# Reading a minibinder interface on a saposin-like protein

A lone tryptophan sits in a helix of the target, with a methionine and a leucine close by and acidic residues farther along. The target is a saposin B-type domain-containing protein from Strongyloidea, and the sequence shown may be just one domain of it. All structures and effects on binding here are computed, and none comes from a laboratory test.

Target: MFGVVLVLSLLFLQSSPQNYDMECLWCINVVYSAQDYFGDDIVNATNQQLDDYFNQECRLDRIKSPLLSAVCYEMFQNHQDALFKDLRQNASALQTCLDCGFCETS

Starting minibinder, 80 residues: NVEELLREAARSPESRQQMFAVFYEFFQDLYRRRKRVRRRGGGSEEELEEIEEELDEAYELFEMFVRFVQEEEEEEEEEQ

The two are predicted to dock like this:
């Protein structure tokens, strides 16, 4: 009885779980930092303000972790349109990183 | 201790995934708490300081975990 319920529960967990890995979590932290920096004004951030922020932030992130810095640069240089759009829409960090391709649904 | 826990979690793909999910929830909780405290606009400087310290610790633990995962992946490549 418990065994069957446990197996069914695990099967339901497998059918839905978000697949987190290190690049996904670094991306989420990059988005969190940007949302924190701009606050509620993020919906009105201009492209120039976002460019200035990421040019400095990605460089400074190397102090915390070279991997965080590398992910920040990849987001900024190669996924900028999705990144800036979702930031200005105040999308969740998870949704932003799904749209940038760093996170995956399983 | 925490270091040994992270090292053990790094050894298999399943435990890595579980630990990444734990870190996701931990980061999400900390950022939500900081956002809530900031929206109060009050003199909660002590509470913000505590949350910032927890975030710094979370970053350090996550960097340590990532380093252990990378070490395990390198050892796996060398053994193949």
């Amino acid at each position: 009885m418990f065994g069957v319920v446990l197996v069914l529960s695990l099967l339901f967990l497998q059918s839905s779980p978000q697949n987190y890995d290190m690049e996904c979590l670094w991306c989420i932290n990059v988005v969190y930092s940007a949302q924190d920096y701009f606050g509620d004004d993020i919906v009105n951030a201009t492209n120039q303000q976002l460019d200035d922020y990421f040019n400095q932030e990605c460089r400074l992130d190397r102090i915390k972790s070279p991997l965080l810095s590398a992910v920040c640069y990849e987001m900024f240089q190669n996924h900028q349109d999705a990144l800036f759009k979702d930031l200005r829409q105040n999308a969740s960090a998870l949704q932003t990183c799904l749209d940038c391709g760093f996170c995956e649904t399983s | 201790n925490v270091e040994e826990l992270l090292r053990e979690a790094a050894r298999s793909p399943e435990s890595r995934q579980q630990m990444f999910a734990v870190f996701y929830e931990f980061f999400q909780d900390l950022y939500r708490r900081r956002k809530r405290v900031r929206r109060r606009g009050g003199g909660s400087e002590e509470e913000l300081e505590e949350i910032e310290e927890e975030l710094d610790e979370a970053y350090e633990l996550f960097e340590m975990f990532v380093r252990f995962v990378q070490e395990e992946e390198e050892e796996e490549e060398e053994e193949q």

The binder meets the target through its second and third helices. Helix 2 runs from target Tyr20, past Leu25 and Tyr32, to Asp36 and Asp40, while helix 3 lies against target Met22, Trp26 and Ser65. Every mutation is in the binder, and each mutant is compared with the parent, meaning the best design so far.

## The aromatic face of helix 2

Does Phe20Tyr + Tyr24Phe + Glu63Lys bring stronger predicted binding than the parent's?

Result: No; predicted binding about matches the parent, which stays. The new rings keep the old partners: target Tyr20, Asp21, Met22 and Leu25 for position 20, and target Tyr20, Leu25 and Ile28 for position 24. In helix 3, Lys63 trades a hydrogen bond to target Ser65 for one to the backbone of target Lys64, and reaches target Trp26.

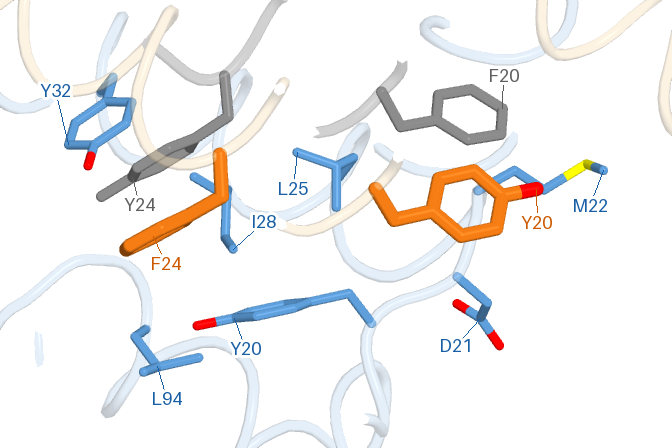
Phe20Tyr and Tyr24Phe, old side chains in gray and new in orange, with target residues including Tyr20, Leu25 and Ile28 in blue. These views use one predicted model apiece and draw its polar contacts as dashes; the description keeps to bonds found in a majority of the models.

Is Ser15Ala + Tyr24Phe + Gln28Asp likely to hurt the interaction?

Result: No, the predicted interaction stays about the same. Binder position 15 has no lasting contact, and position 28 only grazes target Tyr32 before and after. Phe24 keeps the tyrosine's partners and adds target Leu94, which suggests the hydroxyl is dispensable on this nonpolar patch.

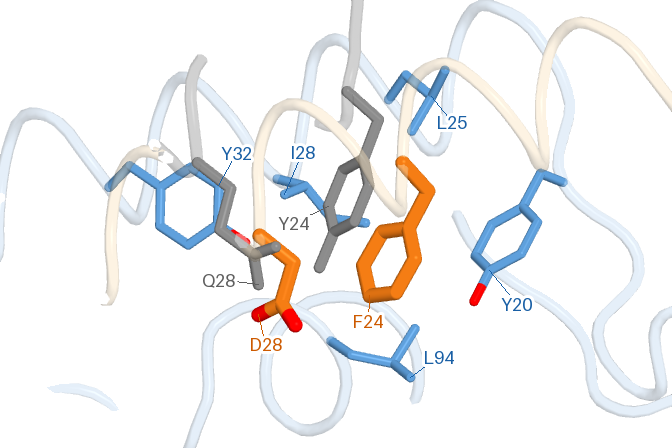
Tyr24Phe and Gln28Asp near target Tyr20, Leu25, Ile28, Tyr32 and Leu94.

Is predicted binding gained or reduced with Phe23Ile?

Result: Reduced. Binder Phe23 merely brushes target Leu25, yet the mutant has no reliable bound arrangement. So light a contact does not explain the loss; the ring may support the binder's own helix packing.

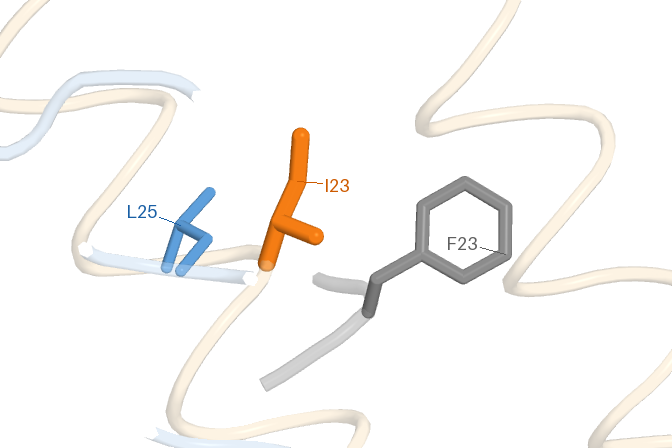
Phe23Ile beside target Leu25.

What verdict would you give Tyr31Trp for binding the target?

Result: Very favourable; predicted binding rises sharply, and this mutant becomes the parent. Binder Tyr31 rests on target Tyr32 alone. Trp31 keeps that contact, spreads onto target Ser33 and Asp36, and hydrogen-bonds to target Asn29. The indole probably suits this partly polar surface because it combines a broad ring with a hydrogen-bond donor.

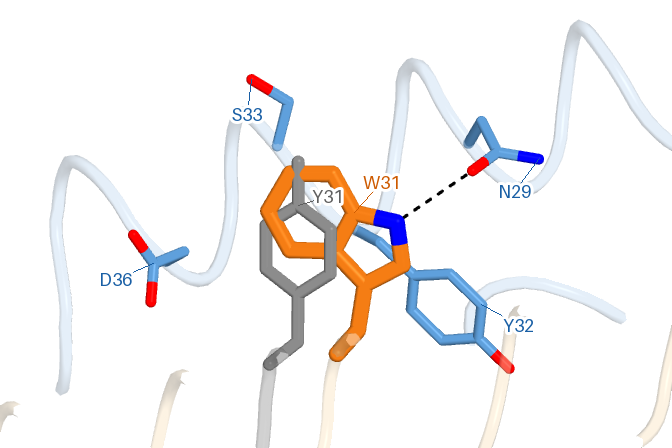
Tyr31Trp with target Asn29, Tyr32, Ser33 and Asp36.

Does Tyr24Ala bind more strongly than the parent in the prediction?

Result: No; the two are about level, and the parent is kept. Ala24 still touches target Tyr20 but no longer reaches Leu25 or Ile28, and binder Ala21 also leaves target Tyr20. The ring at position 24 apparently contributes less than its contacts suggest.

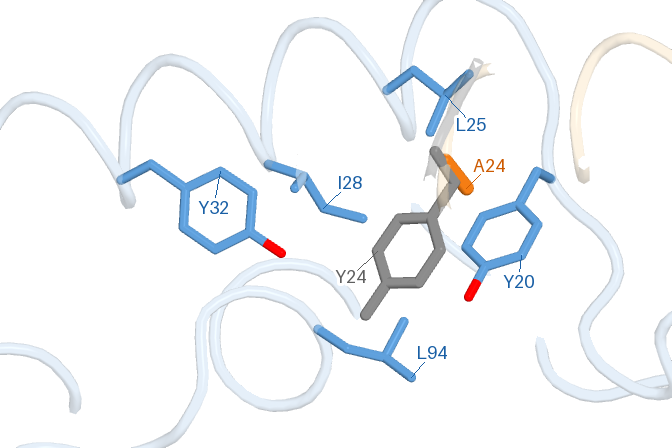
Tyr24Ala with target Tyr20, Leu25 and Ile28.

## The target's loop around Tyr20 and the binder's flanks

Would you expect Gln17Asn + Glu57Leu + Leu61Val to harm binding?

Result: Yes, predicted binding suffers badly. Binder Gln17 hydrogen-bonds to the backbone of target Gln18 and lies against target Asn19; the shorter Asn17 bonds to the backbone of target Tyr20 instead. Positions 57 and 61 stay off the target, though valine, a weaker helix former than leucine, could unsettle helix 3. No single mutation can be blamed.

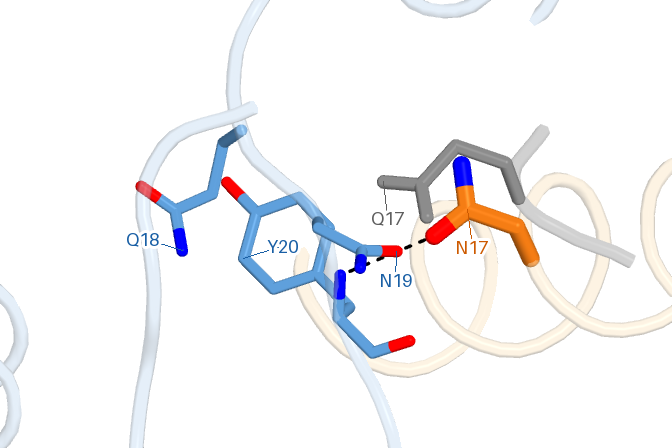
Gln17Asn beside target Gln18, Asn19 and Tyr20.

With Phe20Ser + Tyr24Phe + Glu52Asp, is binding predicted to be gained or reduced?

Result: Neither; it is essentially unchanged. Ser20 gives up target Asp21 and Met22 but stays on target Tyr20, hydrogen-bonding to its backbone. Phe24 keeps its partners, while Asp52 loses the salt bridge to target Lys64. New contacts, binder Val66 with target Leu67 and binder Val69 with target Met22, may compensate.

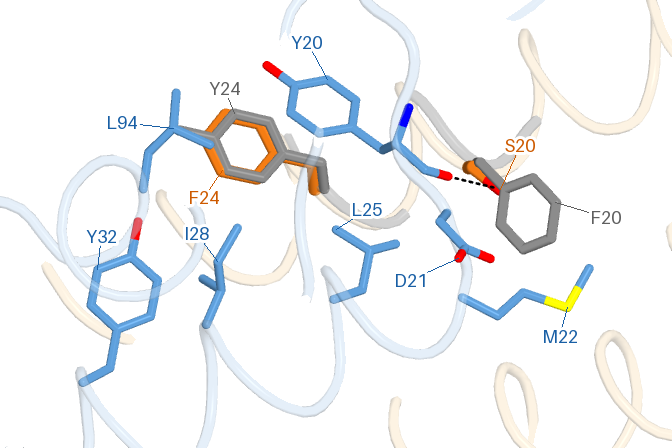
Tyr24Phe and Phe20Ser near target Tyr20, Asp21, Met22, Leu25 and Ile28.

How would you judge Ile51Val for binding?

Result: Neutral; predicted binding is flat. Neither side chain at this helix 3 position holds on to the target. Elsewhere, binder Val22 meets target Leu13 and binder Gln17 loses its backbone hydrogen bond to target Gln18, with no evident net effect.

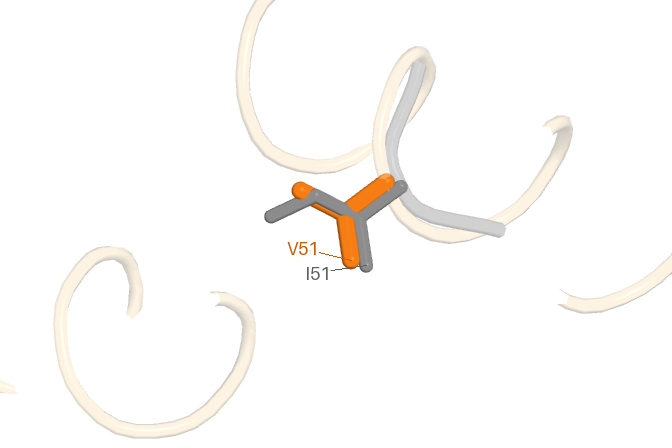
Ile51Val, with no target residue close enough to be drawn.

## The surface around target Leu25 and Trp26

Does Phe62Asn give stronger modelled binding than the parent?

Result: No, modelled binding weakens greatly, and no dependable pose emerges. Binder Phe62 lies across target Met22, Leu25 and Trp26. A small polar amide is probably a poor substitute, covering less of this greasy patch and finding few hydrogen-bond partners there.

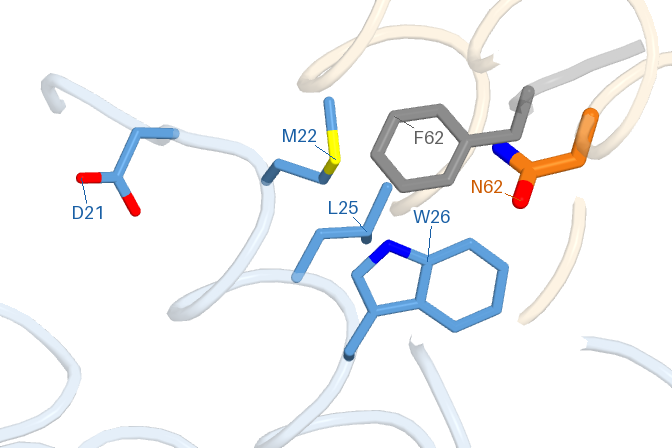
Phe62Asn with target Asp21, Met22, Leu25 and Trp26.

Is Phe27Lys + Lys35Glu + Glu63Gln likely to damage the interaction?

Result: Yes, the predicted damage is large, and the binder's placement becomes uncertain. In the parent, Phe27 sits on target Leu25 and Asn29, Lys35 skims target Asp36, and Glu63 touches target Trp26 and hydrogen-bonds to target Ser65. Putting a charge in place of the ring, or an acid near target Asp36, could each be costly; this mutant cannot separate them.

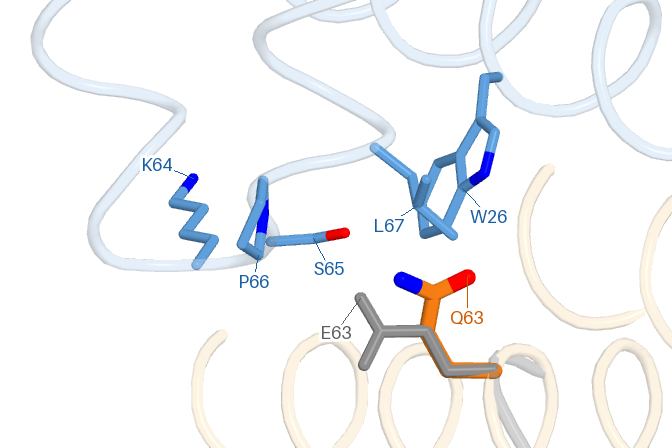
Glu63Gln, laid onto the parent's pose, near target Trp26, Lys64, Ser65 and Leu67.

Is computed binding gained or reduced with Phe62Ala?

Result: Reduced. Ala62 retains target Trp26 but loses Met22 and Leu25. Fresh contacts, binder Phe23 with target Leu25 and binder Glu63 with target Leu67, do not make up the difference. The loss is milder than with asparagine, suggesting that lost bulk hurts here and added polarity hurts further.

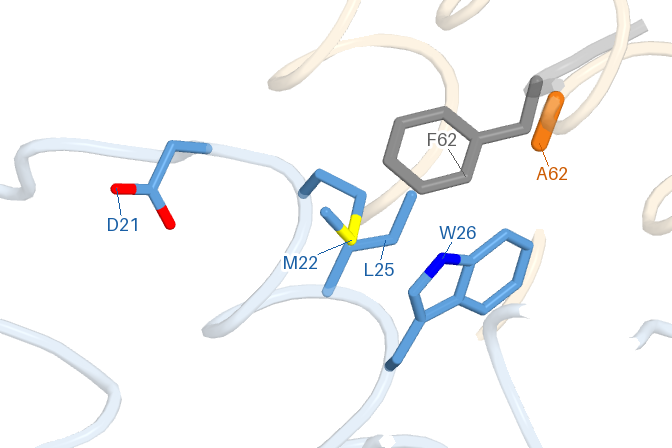
Phe62Ala with target Met22, Leu25 and Trp26.

What is your verdict on Val2Lys + Phe27Leu + Tyr59His?

Result: Very unfavourable; predicted binding drops steeply, with no trustworthy pose. Binder Val2 is off the interface, but Tyr59 nestles among target Trp26, Asn29, Lys64 and Leu68 and hydrogen-bonds to Asn29. Histidine has less reach, and leucine lacks the flat face that Phe27 offers target Leu25 and Asn29. Either change might be responsible.

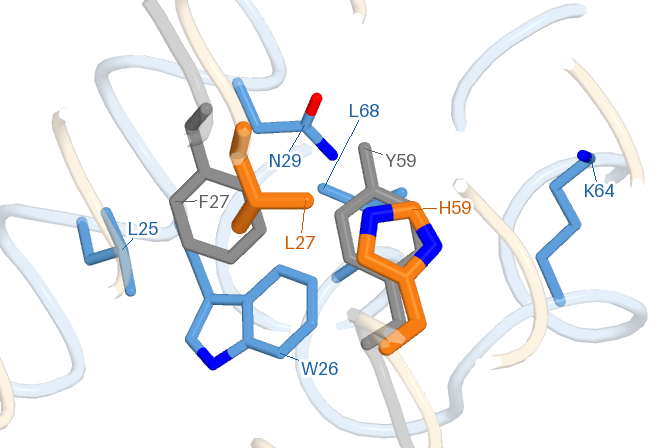
Tyr59His and Phe27Leu with target Leu25, Trp26, Asn29, Lys64 and Leu68.

Does Ala21Met + Tyr24Phe + Phe27Thr strengthen predicted binding over the parent's?

Result: No, it weakens greatly, and the model cannot settle on a complex. Methionine may crowd the spot where binder Ala21 meets target Tyr20, and threonine is small for covering target Leu25 and Asn29. Tyr24Phe has been tolerated before. Each mutant lacking Phe27 fares badly, which implicates that ring, although it is never changed alone.

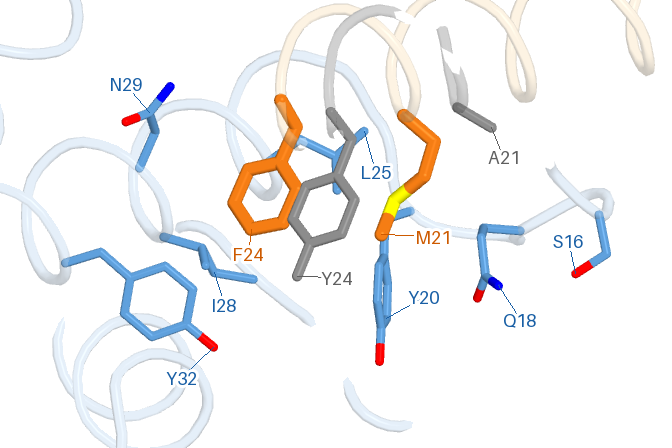
Tyr24Phe and Ala21Met near target Gln18, Tyr20, Leu25 and Ile28.

## The polar contacts and outer edges

Is Gln18Glu + Arg38Lys + Glu63Asp likely to hurt the interaction?

Result: No, it is predicted to help, and this mutant becomes the parent, with Trp31 retained. Lys38 preserves the salt bridge to target Asp36, and now also rests against that residue and hydrogen-bonds to its backbone. Asp63 keeps the hydrogen bond to target Ser65 but leaves Trp26. Glu18 drops faint contacts with target Leu10 and Gln14. The closer fit at target Asp36 is a plausible cause, but the credit belongs to the set.

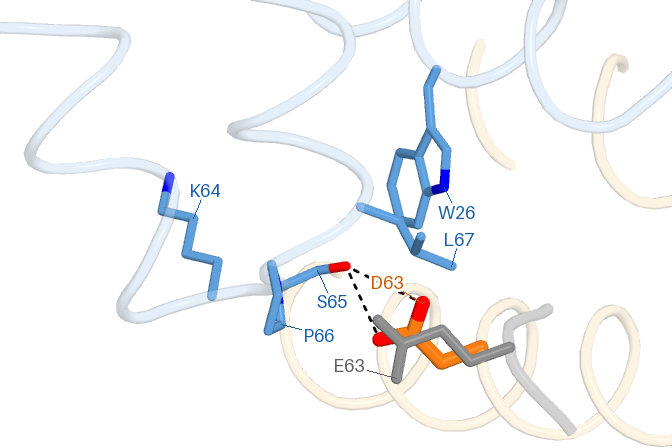
Glu63Asp near target Trp26, Lys64, Ser65 and Leu67.

Is predicted binding gained or reduced with Val22Ala + Phe62Ala + Gln70Met?

Result: Greatly reduced, and the binder shifts. Ala62 again keeps only target Trp26, while binder Phe20 and Phe23 move onto target Met22 and Leu25, respectively. Ala22 picks up target Leu10, and Met70 stays clear of the target. Losing the Phe62 ring probably explains part of the drop, since that mutation is harmful alone.

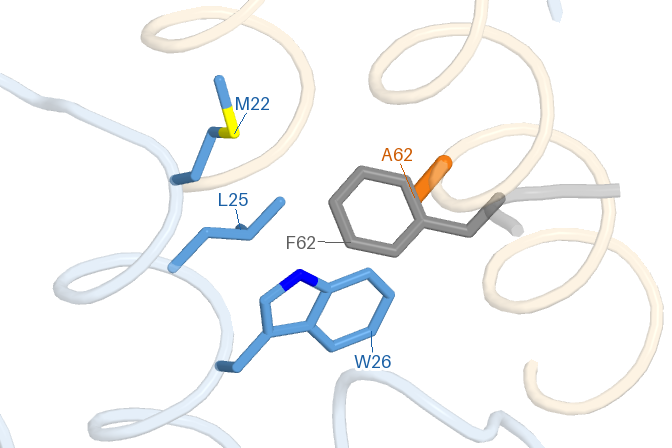
Phe62Ala beside target Met22, Leu25 and Trp26.

What verdict does Gln70Met earn by itself?

Result: Unfavourable; predicted binding goes down. Neither residue has a lasting target contact, yet binder Gln28 comes off target Tyr32 and binder Tyr59 off target Leu68. The effect seems indirect, and the contacts do not reveal its cause.

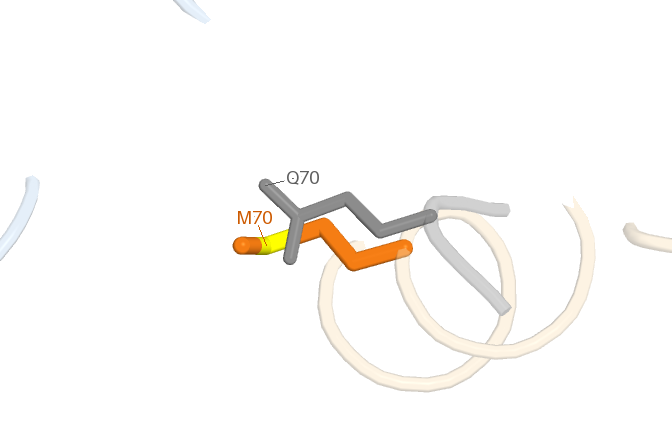
Gln70Met, with no target residue near enough to be drawn.

Does Val22Ala + Phe26Leu + Gln70Met bring stronger computed binding than the parent's?

Result: No; it roughly matches the parent, which stays. The pose moves, and previously uninvolved binder positions meet the target's hydrophobic N-terminal stretch: Ala22 touches target Leu11 and Phe12, Leu26 touches target Val4 and Leu8, and helix 1 joins in. Met70 grazes target Met22. These contacts may offset the cost of Gln70Met.

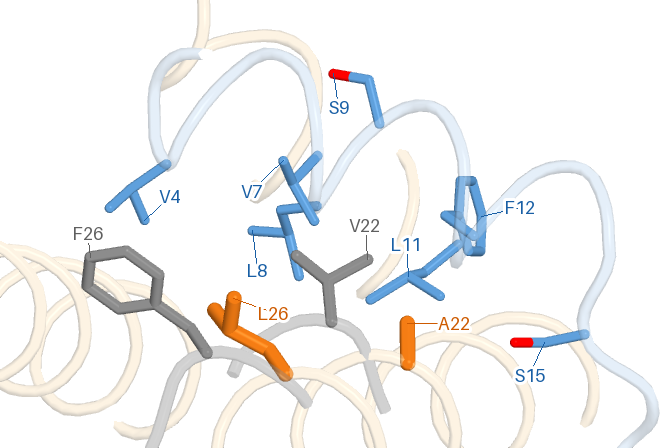
Val22Ala and Phe26Leu with target Val4, Leu8, Leu11 and Phe12.

Would Tyr24Ala + Phe26Leu + Trp31Gln be expected to harm the interaction?

Result: Yes, severely in the prediction, and the binder repositions. Gln31 keeps only target Tyr32, losing Ser33, Asp36 and the hydrogen bond to Asn29. Ala24 retains only target Tyr20, Leu26 meets target Leu8, and binder Phe27 leaves target Leu25. Since the other two mutations each appear in neutral mutants, Trp31Gln is the likeliest cause, though combined effects remain possible.

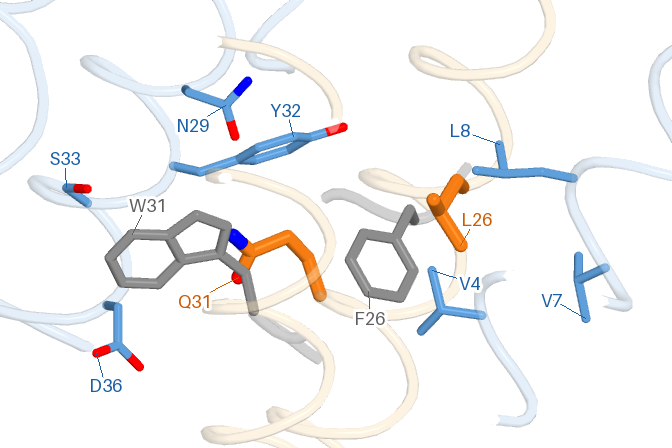
Trp31Gln and Phe26Leu with target Leu8, Asn29, Tyr32, Ser33 and Asp36.

Is modelled binding gained or reduced with Val2Ala + Leu5Ile + Glu57Ile?

Result: Neither; it barely changes, and the parent is kept. Binder positions 2 and 5 in helix 1 and position 57 in helix 3 make no persistent target contact before or after, which fits the flat outcome.

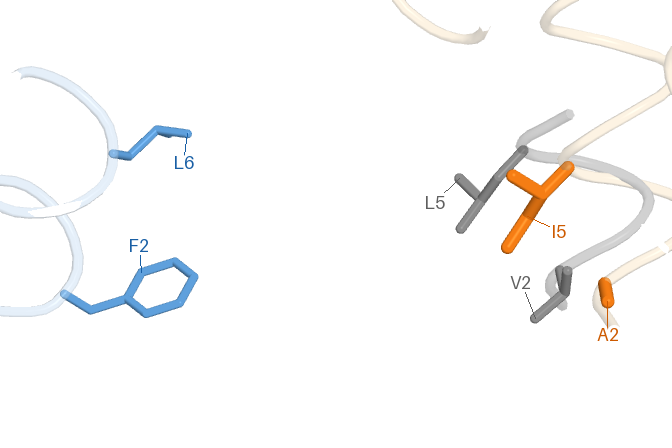
Leu5Ile and Val2Ala near target Phe2 and Leu6.

## What this target wants

The best design carries Gln18Glu + Tyr31Trp + Arg38Lys + Glu63Asp. It is predicted to bind far better than the start, with a confidently modelled interface.

Final design: NVEELLREAARSPESRQEMFAVFYEFFQDLWRRRKRVKRRGGGSEEELEEIEEELDEAYELFDMFVRFVQEEEEEEEEEQ

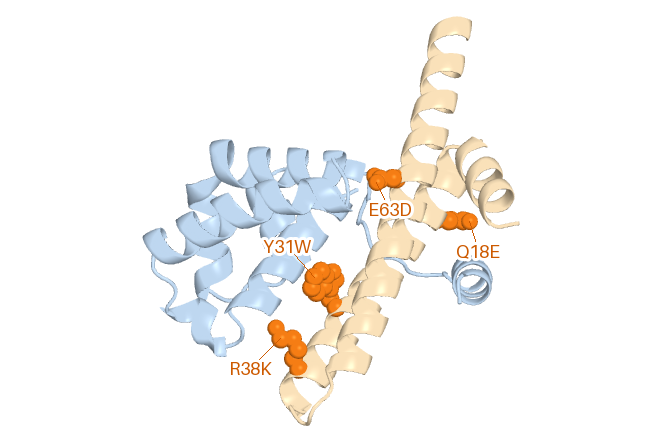
The whole final complex, with the target in pale blue, the binder in pale orange and side chains that differ from the start as orange spheres.

The predictions favor an aromatic core. The clearest preferences are tryptophan at binder position 31, spanning target Asn29, Tyr32, Ser33 and Asp36, and phenylalanine at 62, covering target Met22, Leu25 and Trp26. They also favor keeping binder Phe27 and Tyr59 against target Asn29 and its neighbours, although that evidence comes only from combined mutations.

Around this core, the best modelled design uses complementary polar groups. Binder Arg34 and Lys38 pair with target Asp36, binder Arg39 with target Asp40, and binder Asp63 with target Ser65. Binder positions 20 and 24 tolerate smaller side chains despite their contacts, and the changes tried at 51 and 52 appear in neutral mutants.

The predictions argue against small or polar replacements for the core rings, and against assuming that a residue with little target contact is free to change: binder Phe23 and Gln70 are both better left as they are.